# Side-chain edits to a minibinder against THEP1

Target, the nucleoside-triphosphatase THEP1 of Korarchaeum cryptofilum: MRKEGKFIIIGRPGSGKSTCIMLLLEKLRASGTKVGGIRTPELRERGIRKGFAVEDILTGQSDIFASTDFREGPSVSKYRVSVERFESIAIPALRRALEECEVVVIDEIGKMELLSRNFLEVVRDIWESEIISVGTAPLVRIEEIEKLKSSSEVIIIERGDSERISNYLFNRISDLLRVSRSSHRPSPRGTLSFL

Starting binder, 71 residues: MKELEELYAILKAANAIVSKAIRYLLREKRKAKREGAPREEIEAIRGEARAFIDIEAVLLKLIYEVKKALQ

A model of the two together, with the target as the first chain:
């Protein structure tokens, strides 16, 4: 399946995936682009990573969904995950972005997030749509993501690449948006070719 | 505790129904846009989808609260 405007940034922890996303969001917002989706920032205590929050990019609503301190829920690495808490923020955020935005950002499509079948279905819906989509994923192979990767431009990020990759994506997205915004969608009533 | 487990299952079933409605409406919106439907028709579909998205957000919050109570 050929999909323009689908991007997945792949990298190890600490490779700058989230920094790249933050830089891209700044550029998109400054250009007046309506962008939505989710971020999953780390939560640290005294320099030690203790968990992750999920944040709605449009509204800023966020909640912790993975923690070393949770006593129940499925485990990924040293974290227990509240799938229900994740879904309560992420699913509405992604649905609103798909419905209202020009660009959807998903940082990250990883093992914790994929504990939600609902999340995977929404991500697939986003990838099947024409919305410009940027995801991040771990370097580690995850079977559920492989089809998304095969229909996407995959970008491997390493430490030091964040600014360069954010600029590349911003330019690619800006070009895609310029074409989309200036094009008149075909009309069955023989609309004149619009200039 | 059994009542809360049953409520959780009911809410999950309701969410599944609402999710299907949202997916259908968003696909219908994309189809209508692709086929050049009037703006008013596209906006009507958008309004219906938004209502179901808001309902889903409430259901997902309730599911979380019931799950928390089961702990």
């Amino acid at each position: 399946m050929r999909k323009e405007g689908k991007f997945i940034i792949i990298g190890r922890p600490g490779s700058g995936k989230s920094t790249c996303i933050m830089l891209l969001l700044e550029k998109l917002r400054a250009s007046g682009t309506k962008v939505g989706g989710i971020r999953t920032p780390e939560l640290r205590e005294r320099g030690i990573r203790k968990g992750f929050a999920v944040e709605d990019i449009l509204t800023g609503q966020s909640d912790i969904f993975a923690s070393t301190d949770f006593r129940e829920g499925p485990s990924v690495s040293k974290y227990r995950v509240s799938v229900e808490r994740f879904e309560s923020i992420a699913i509405p955020a992604l649905r609103r972005a798909l419905e209202e935005c020009e660009v959807v950002v998903i940082d990250e499509i990883g093992k914790m997030e994929l504990l939600s079948r609902n999340f995977l279905e929404v991500v697939r819906d986003i990838w099947e749509s024409e919305i410009i989509s940027v995801g991040t994923a771990p370097l580690v192979r995850i079977e559920e993501i492989e089809k998304l990767k095969s229909s996407s431009e995959v970008i491997i990020i390493e430490r030091g690449d964040s600014e360069r990759i954010s600029n590349y994506l911003f330019n690619r997205i800006s070009d895609l948006l310029r074409v989309s915004r200036s094009s008149h969608r075909p009309s069955p009533r023989g609309t004149l070719s619009f200039l | 505790m059994k009542e809360l487990e049953e409520l959780y299952a009911i809410l999950k079933a309701a969410n599944a129904i609402v999710s299907k409605a949202i997916r259908y409406l968003l696909r219908e919106k994309r189809k209508a846009k692709r086929e050049g439907a009037p703006r008013e028709e596209i906006e009507a579909i958008r309004g219906e989808a938004r209502a179901f998205i808001d309902i889903e957000a409430v259901l997902l919050k309730l599911i979380y609260e019931v799950k928390k109570a089961l702990q």

The binder lays two helices across a mostly helical site. Target I91, P92 and R95 form the middle, with target D63, E72, E84 and R85 to one side and target E99, D125 and S129 to the other. Every structure and effect described here comes from computational prediction, not measurement.

Each mutant is made from, and compared with, the best design so far, called the parent sequence. Residues belong to the binder unless marked as the target's.

## 1. I10T and K68E

Problem: Neither I10 in helix 1 nor K68 in helix 2 touches the target consistently. What do I10T and K68E do together?

Solution: Predicted stability is about the same, and neither edit is kept. E68 forms a salt bridge with target R85, but R23 loses its bridge to target D125, so gains and losses may cancel.

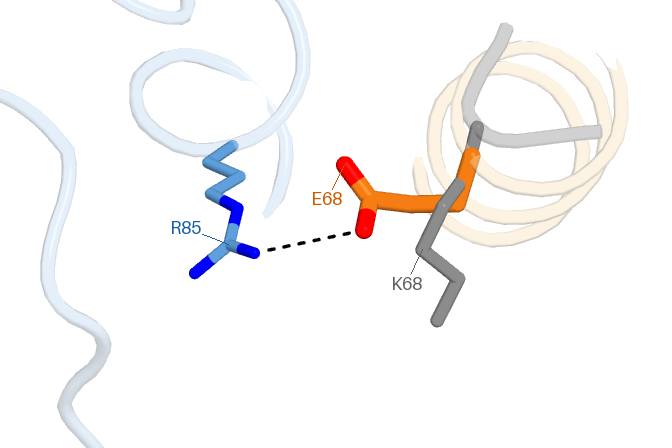
K68E beside target R85, with the old side chain gray, the new one orange and the target's residues blue. In every panel, a dashed line is a polar contact in that particular model; some don't hold up in repeat predictions, and the text doesn't count them.

## 2. E35Y and G36F

Problem: E35 in helix 1 and G36 in the following loop have no regular target partner. How does the aromatic pair E35Y and G36F fare?

Solution: The calculation slightly disfavors it, so it is dropped. F36 rests against target R185, while L26 leaves target E99. The loop may prefer glycine's flexibility, though either edit could be responsible.

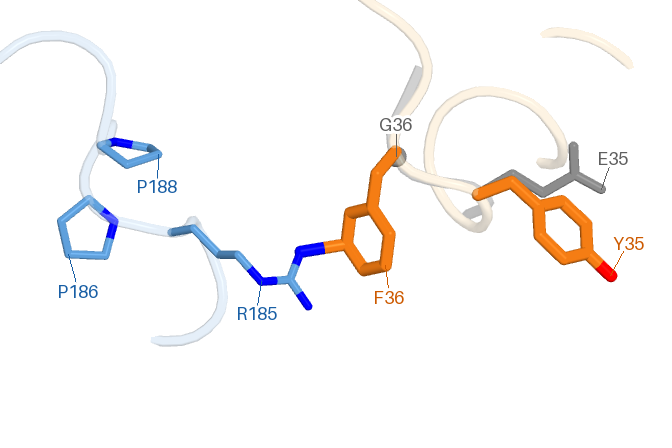
G36F and E35Y with target R185, P186 and P188.

## 3. Y64K

Problem: Y64 in helix 2 lies against target E84 and R85, hydrogen bonding to the latter. What follows from Y64K?

Solution: The edit is predicted to stabilize the complex and enters the parent sequence. K64 still touches both residues, reaches target S88 and forms a salt bridge with target D63. Lysine probably suits this acidic patch because its carbon chain preserves packing while its tip adds positive charge.

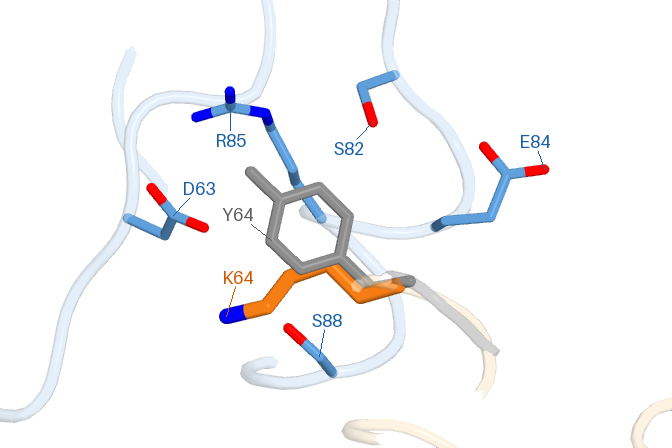
Y64K among target D63, E84, R85 and S88.

## 4. Q71Y

Problem: Q71, the binder's last residue, leans on target E72. Does Q71Y make a difference?

Solution: The calculation is indifferent, and glutamine stays. Tyrosine meets the same partner, suggesting that the ring adds little. Elsewhere, R30 pairs with target E128 and L26 loses target E99.

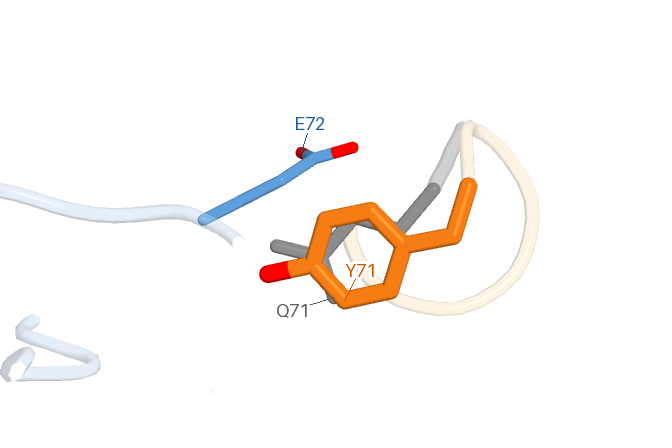
Q71Y next to target E72.

## 5. R23A

Problem: R23 in helix 1 makes a salt bridge with target D125. What happens with R23A?

Solution: Predicted stability hardly moves, and the parent sequence stands. Alanine only grazes target D125, but R27 takes over the salt bridge, which may cover the loss.

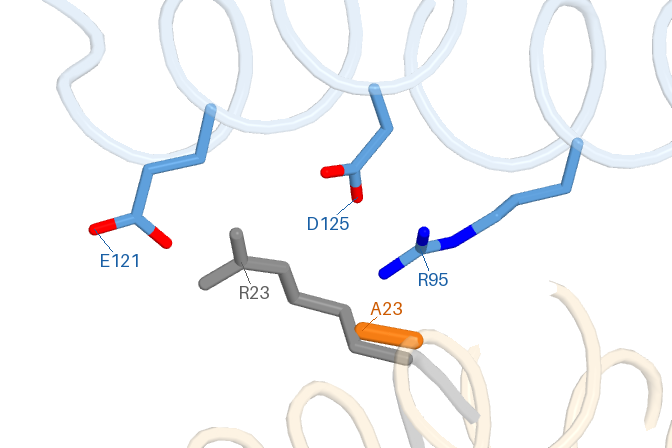
R23A with target R95, E121 and D125.

## 6. E6K

Problem: E6 in helix 1 makes no lasting target contact. Does reversing its charge with E6K matter?

Solution: The edit is computed to be neutral and is not kept. K6 also stays off the interface, and a new salt bridge from R23 to target E121 brings no net gain.

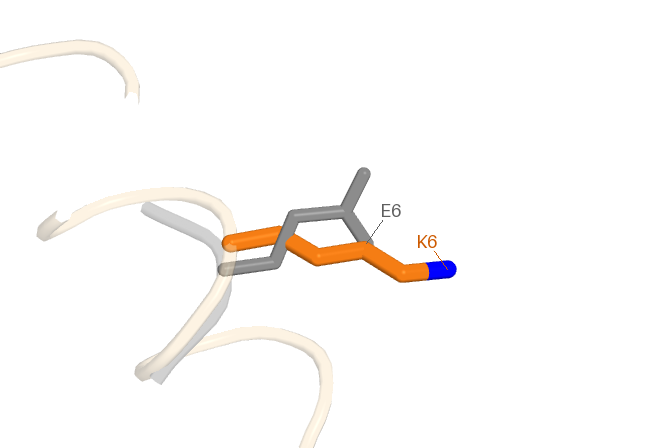
E6K, with no target residue near enough to draw.

## 7. K68E

Problem: In the current parent sequence, K68 sits near another positive charge, target R85. What does K68E do alone?

Solution: It is neither favored nor disfavored by the calculation, so lysine stays. A salt bridge with target R85 replaces the like-charge pairing, perhaps offset as L60 loses target S88 and L26 loses target E99.

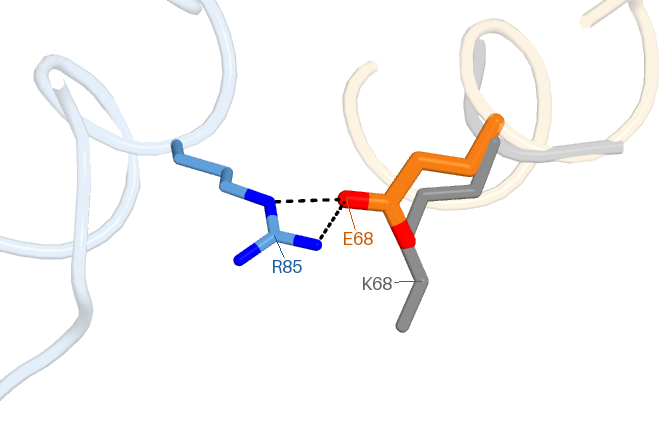
K68E facing target R85.

## 8. N15Y

Problem: N15 in helix 1 just brushes target N118. How does the larger side chain of N15Y fare?

Solution: The prediction is essentially unchanged, and the edit is set aside. Y15 makes fuller contact with target N118, but that alone seems insufficient.

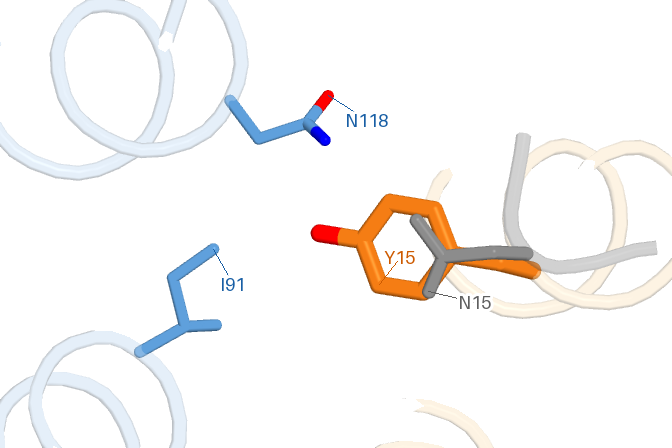
N15Y near target I91 and N118.

## 9. K67R

Problem: K67 in helix 2 rests on target E84. What comes of K67R, which keeps the charge?

Solution: The mutant comes out level in the calculation and is not adopted. Arginine's broad charged group bridges to target E72 and E84. The contacts do not explain why this gives no advantage.

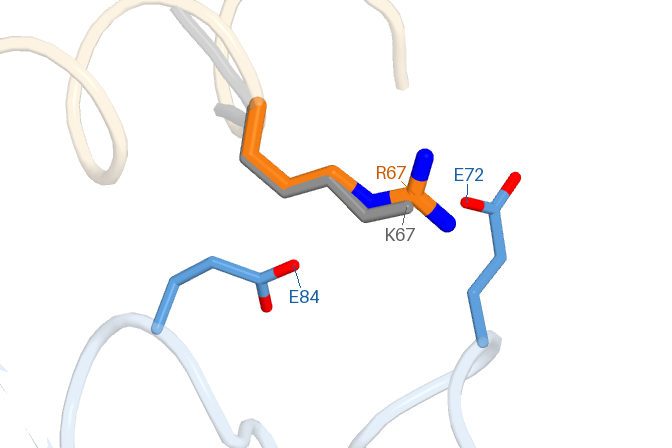
K67R with target E72 and E84.

## 10. N15H

Problem: N15 still makes only glancing contact with target N118. What is the effect of N15H?

Solution: The calculation slightly favors it, and H15 joins the parent sequence. Histidine settles against target N118, and R23 gains a salt bridge with target E121. Tyrosine also reaches target N118, so the smaller polar ring may simply fit better.

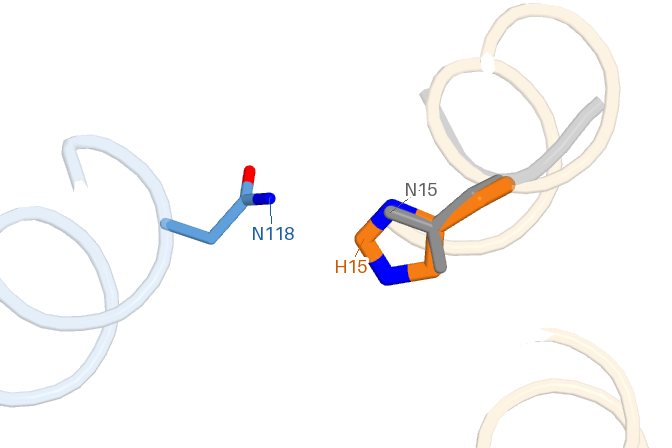
N15H beside target N118.

## 11. S19W

Problem: S19 in helix 1 hydrogen bonds to target R95. How does the complex respond to S19W?

Solution: Its predicted stability holds steady, and serine is retained. Tryptophan spreads over target R95, N118 and V122, and this wider contact may compensate for the lost hydrogen bond.

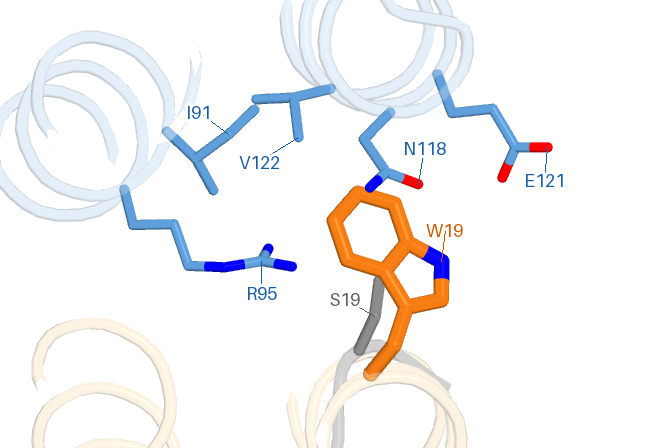
S19W among target I91, R95, N118, E121 and V122.

## 12. E56W

Problem: E56 in helix 2 forms a salt bridge with target R95. What does E56W do?

Solution: It is predicted to destabilize the complex greatly and is rejected. The binder can no longer be placed reliably, so no new contacts can be trusted. Losing the charge pair, adding bulk at the center of the site, or both are plausible causes.

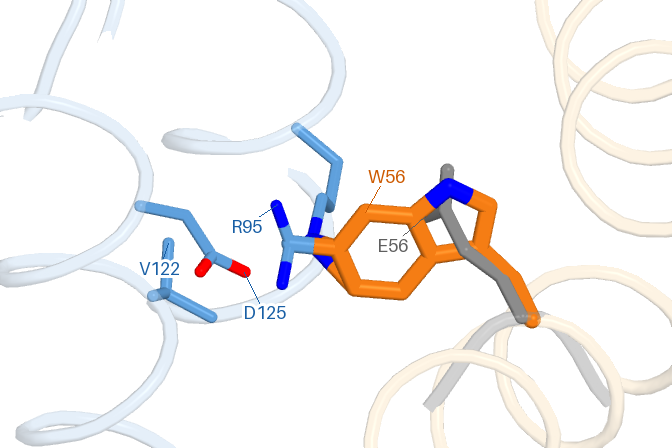
E56W with target R95, V122 and D125, the old binder overlaid on the new pose.

## 13. Q71Y

Problem: Q71 still touches target E72. How does Q71Y behave with H15 in place?

Solution: Again the calculation shows no preference, and the edit is left out. Y71 contacts the same glutamate, so this terminal position appears to accept either side chain.

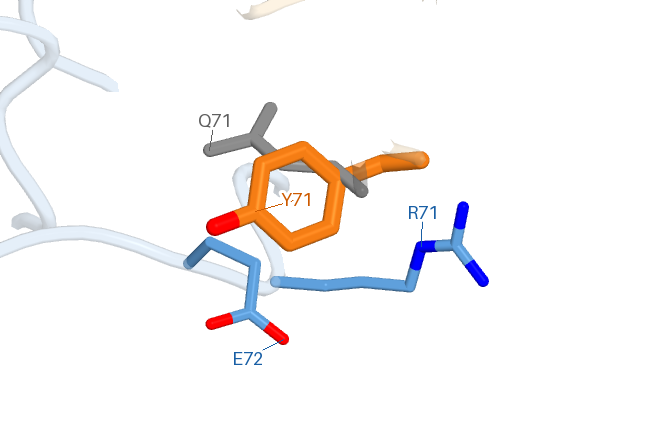
Q71Y near target R71 and E72.

## 14. A57I and I63Y

Problem: In helix 2, A57 sits against target P92 and I63 against target E84. What happens when A57I and I63Y enlarge both?

Solution: The pair is strongly disfavored by the calculation and discarded. Both keep their partners, and Y63 adds hydrogen bonds to target E87 and N118, but salt bridges from R23 to target E121 and from K29 to target E99 disappear. The extra bulk may shift how the helices sit, though neither edit is tested alone.

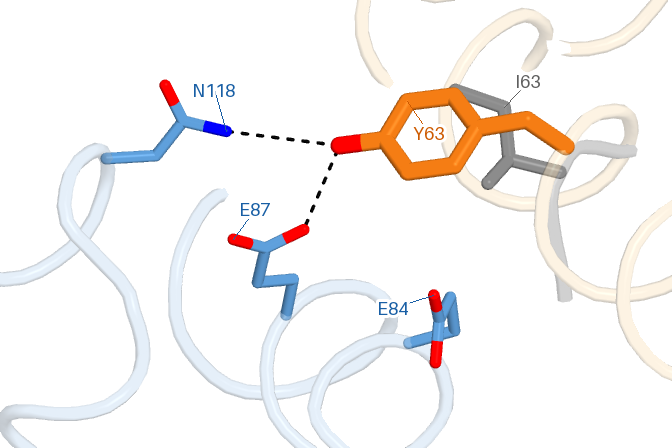
I63Y with target E84, E87 and N118.

## 15. K29F

Problem: K29 in helix 1 pairs its charge with target E99. What results from K29F?

Solution: A more stable complex is predicted, and the parent sequence takes on F29. The ring lies against target E99, L26 gains contact with target R95 and L98, and R30 hydrogen bonds to the backbone of target L98. Closer packing here probably outweighs the lost salt bridge.

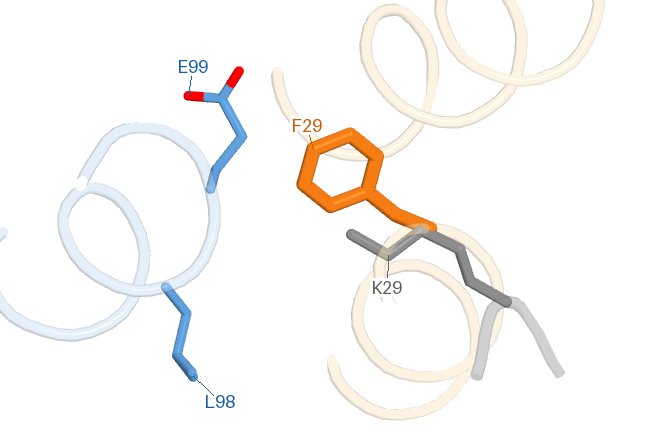
K29F beside target L98 and E99.

## 16. G36N

Problem: G36 in the loop still lacks a steady target partner. Does G36N change anything?

Solution: Computed stability stays much the same, and glycine remains. N36 hydrogen bonds to target S187 and E35 pairs with target R189, while salt bridges to target E100 and E130 are lost, possibly an even trade.

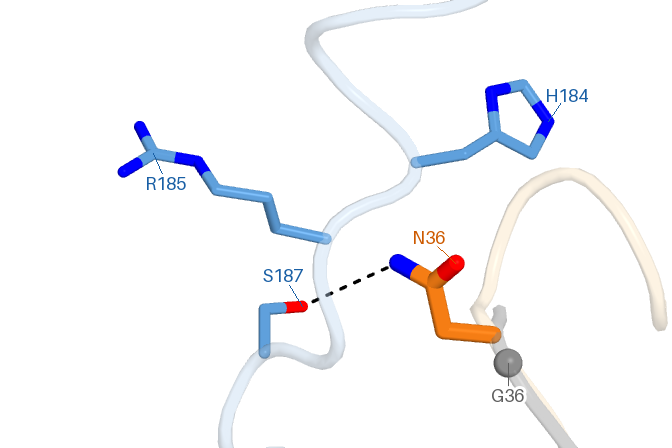
G36N with target H184, R185 and S187.

## 17. E65K and K68E

Problem: In helix 2, E65 has no consistent target contact and K68 remains near target R85. What if E65K and K68E swap their charges?

Solution: The swap is neutral in the prediction and is not carried forward. K65 finds no partner, while E68 bridges to target R85. R30 loses its hydrogen bond to target L98, which may offset that gain.

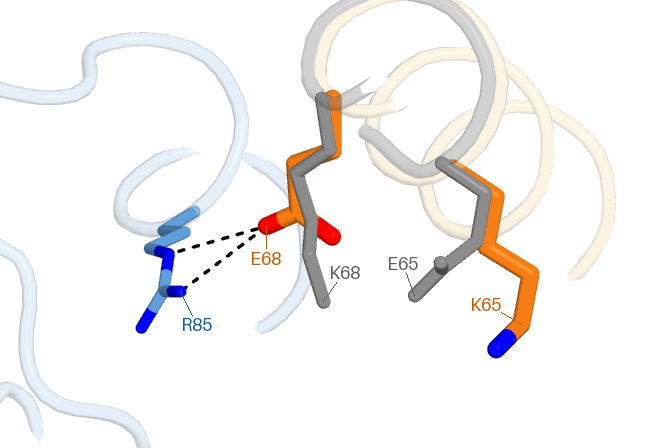
K68E and E65K with target R85.

## 18. I22V and K68E

Problem: I22 in helix 1 presses on target R95, and K68 lies close to target R85. How do I22V and K68E fare together?

Solution: They are predicted to stabilize the complex slightly, and both are kept. The smaller V22 still touches target R95, E68 pairs with target R85, and R46 gains a hydrogen bond to the backbone of target E99. K68E alone is neutral in an earlier parent sequence and I22V is never tested alone, so the gain could come from valine or from the combination.

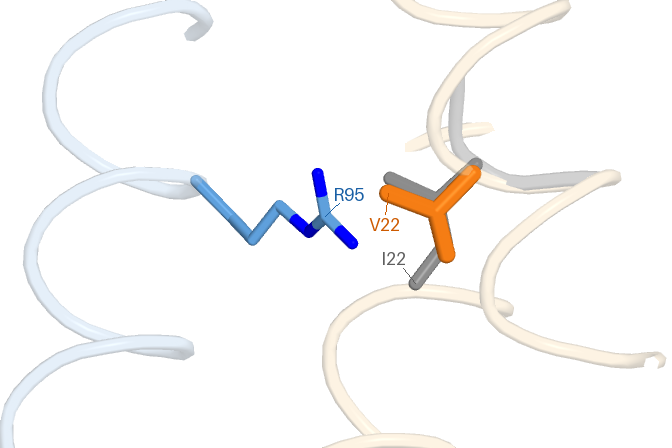
I22V against target R95.

## The final design

The best design carries N15H, I22V, K29F, Y64K and K68E, and the calculation favors it over the start by a wide margin, with a confidently predicted interface.

Final sequence: MKELEELYAILKAAHAIVSKAVRYLLREFRKAKREGAPREEIEAIRGEARAFIDIEAVLLKLIKEVKEALQ

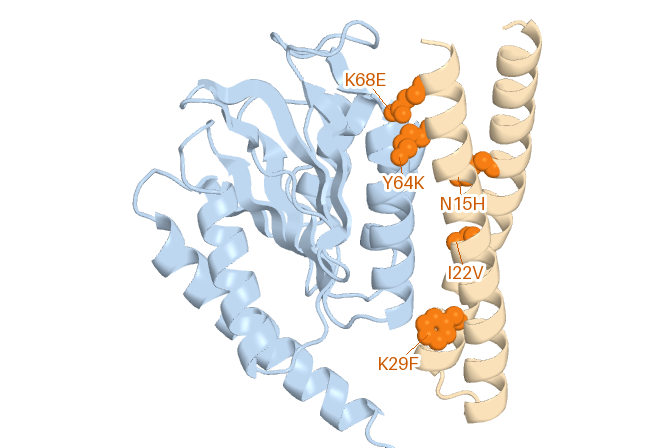
The whole final complex, with the target pale blue, the binder pale orange and side chains that differ from the start as orange spheres.

## What this target wants from a binder

At the center, the predictions favor a close fit around target R95: an acidic partner at E56, a hydrogen bond from S19, and aliphatic side chains at V22, L26 and I53. Next to these, small A57 meets target P92, and L60 covers target E87, S88, I91 and P92.

On one flank, the predictions favor lysine over tyrosine at position 64, within reach of target D63, while Y8 and K67 engage target E84. On the other, they favor phenylalanine over lysine at position 29, against target E99. Arginines 23, 30, 34, 46 and 50 complement the acidic rim of target E99, E121, D125 and E130. H15, and V22 together with E68, bring smaller predicted gains.

The predictions argue most strongly against replacing E56 with a bulky aromatic or enlarging positions 57 and 63 together, and mildly against paired aromatics at 35 and 36. An extra salt bridge or hydrogen bond at the edge often leaves predicted stability unchanged, so each new contact is best judged alongside what the rest of the interface gains or gives up.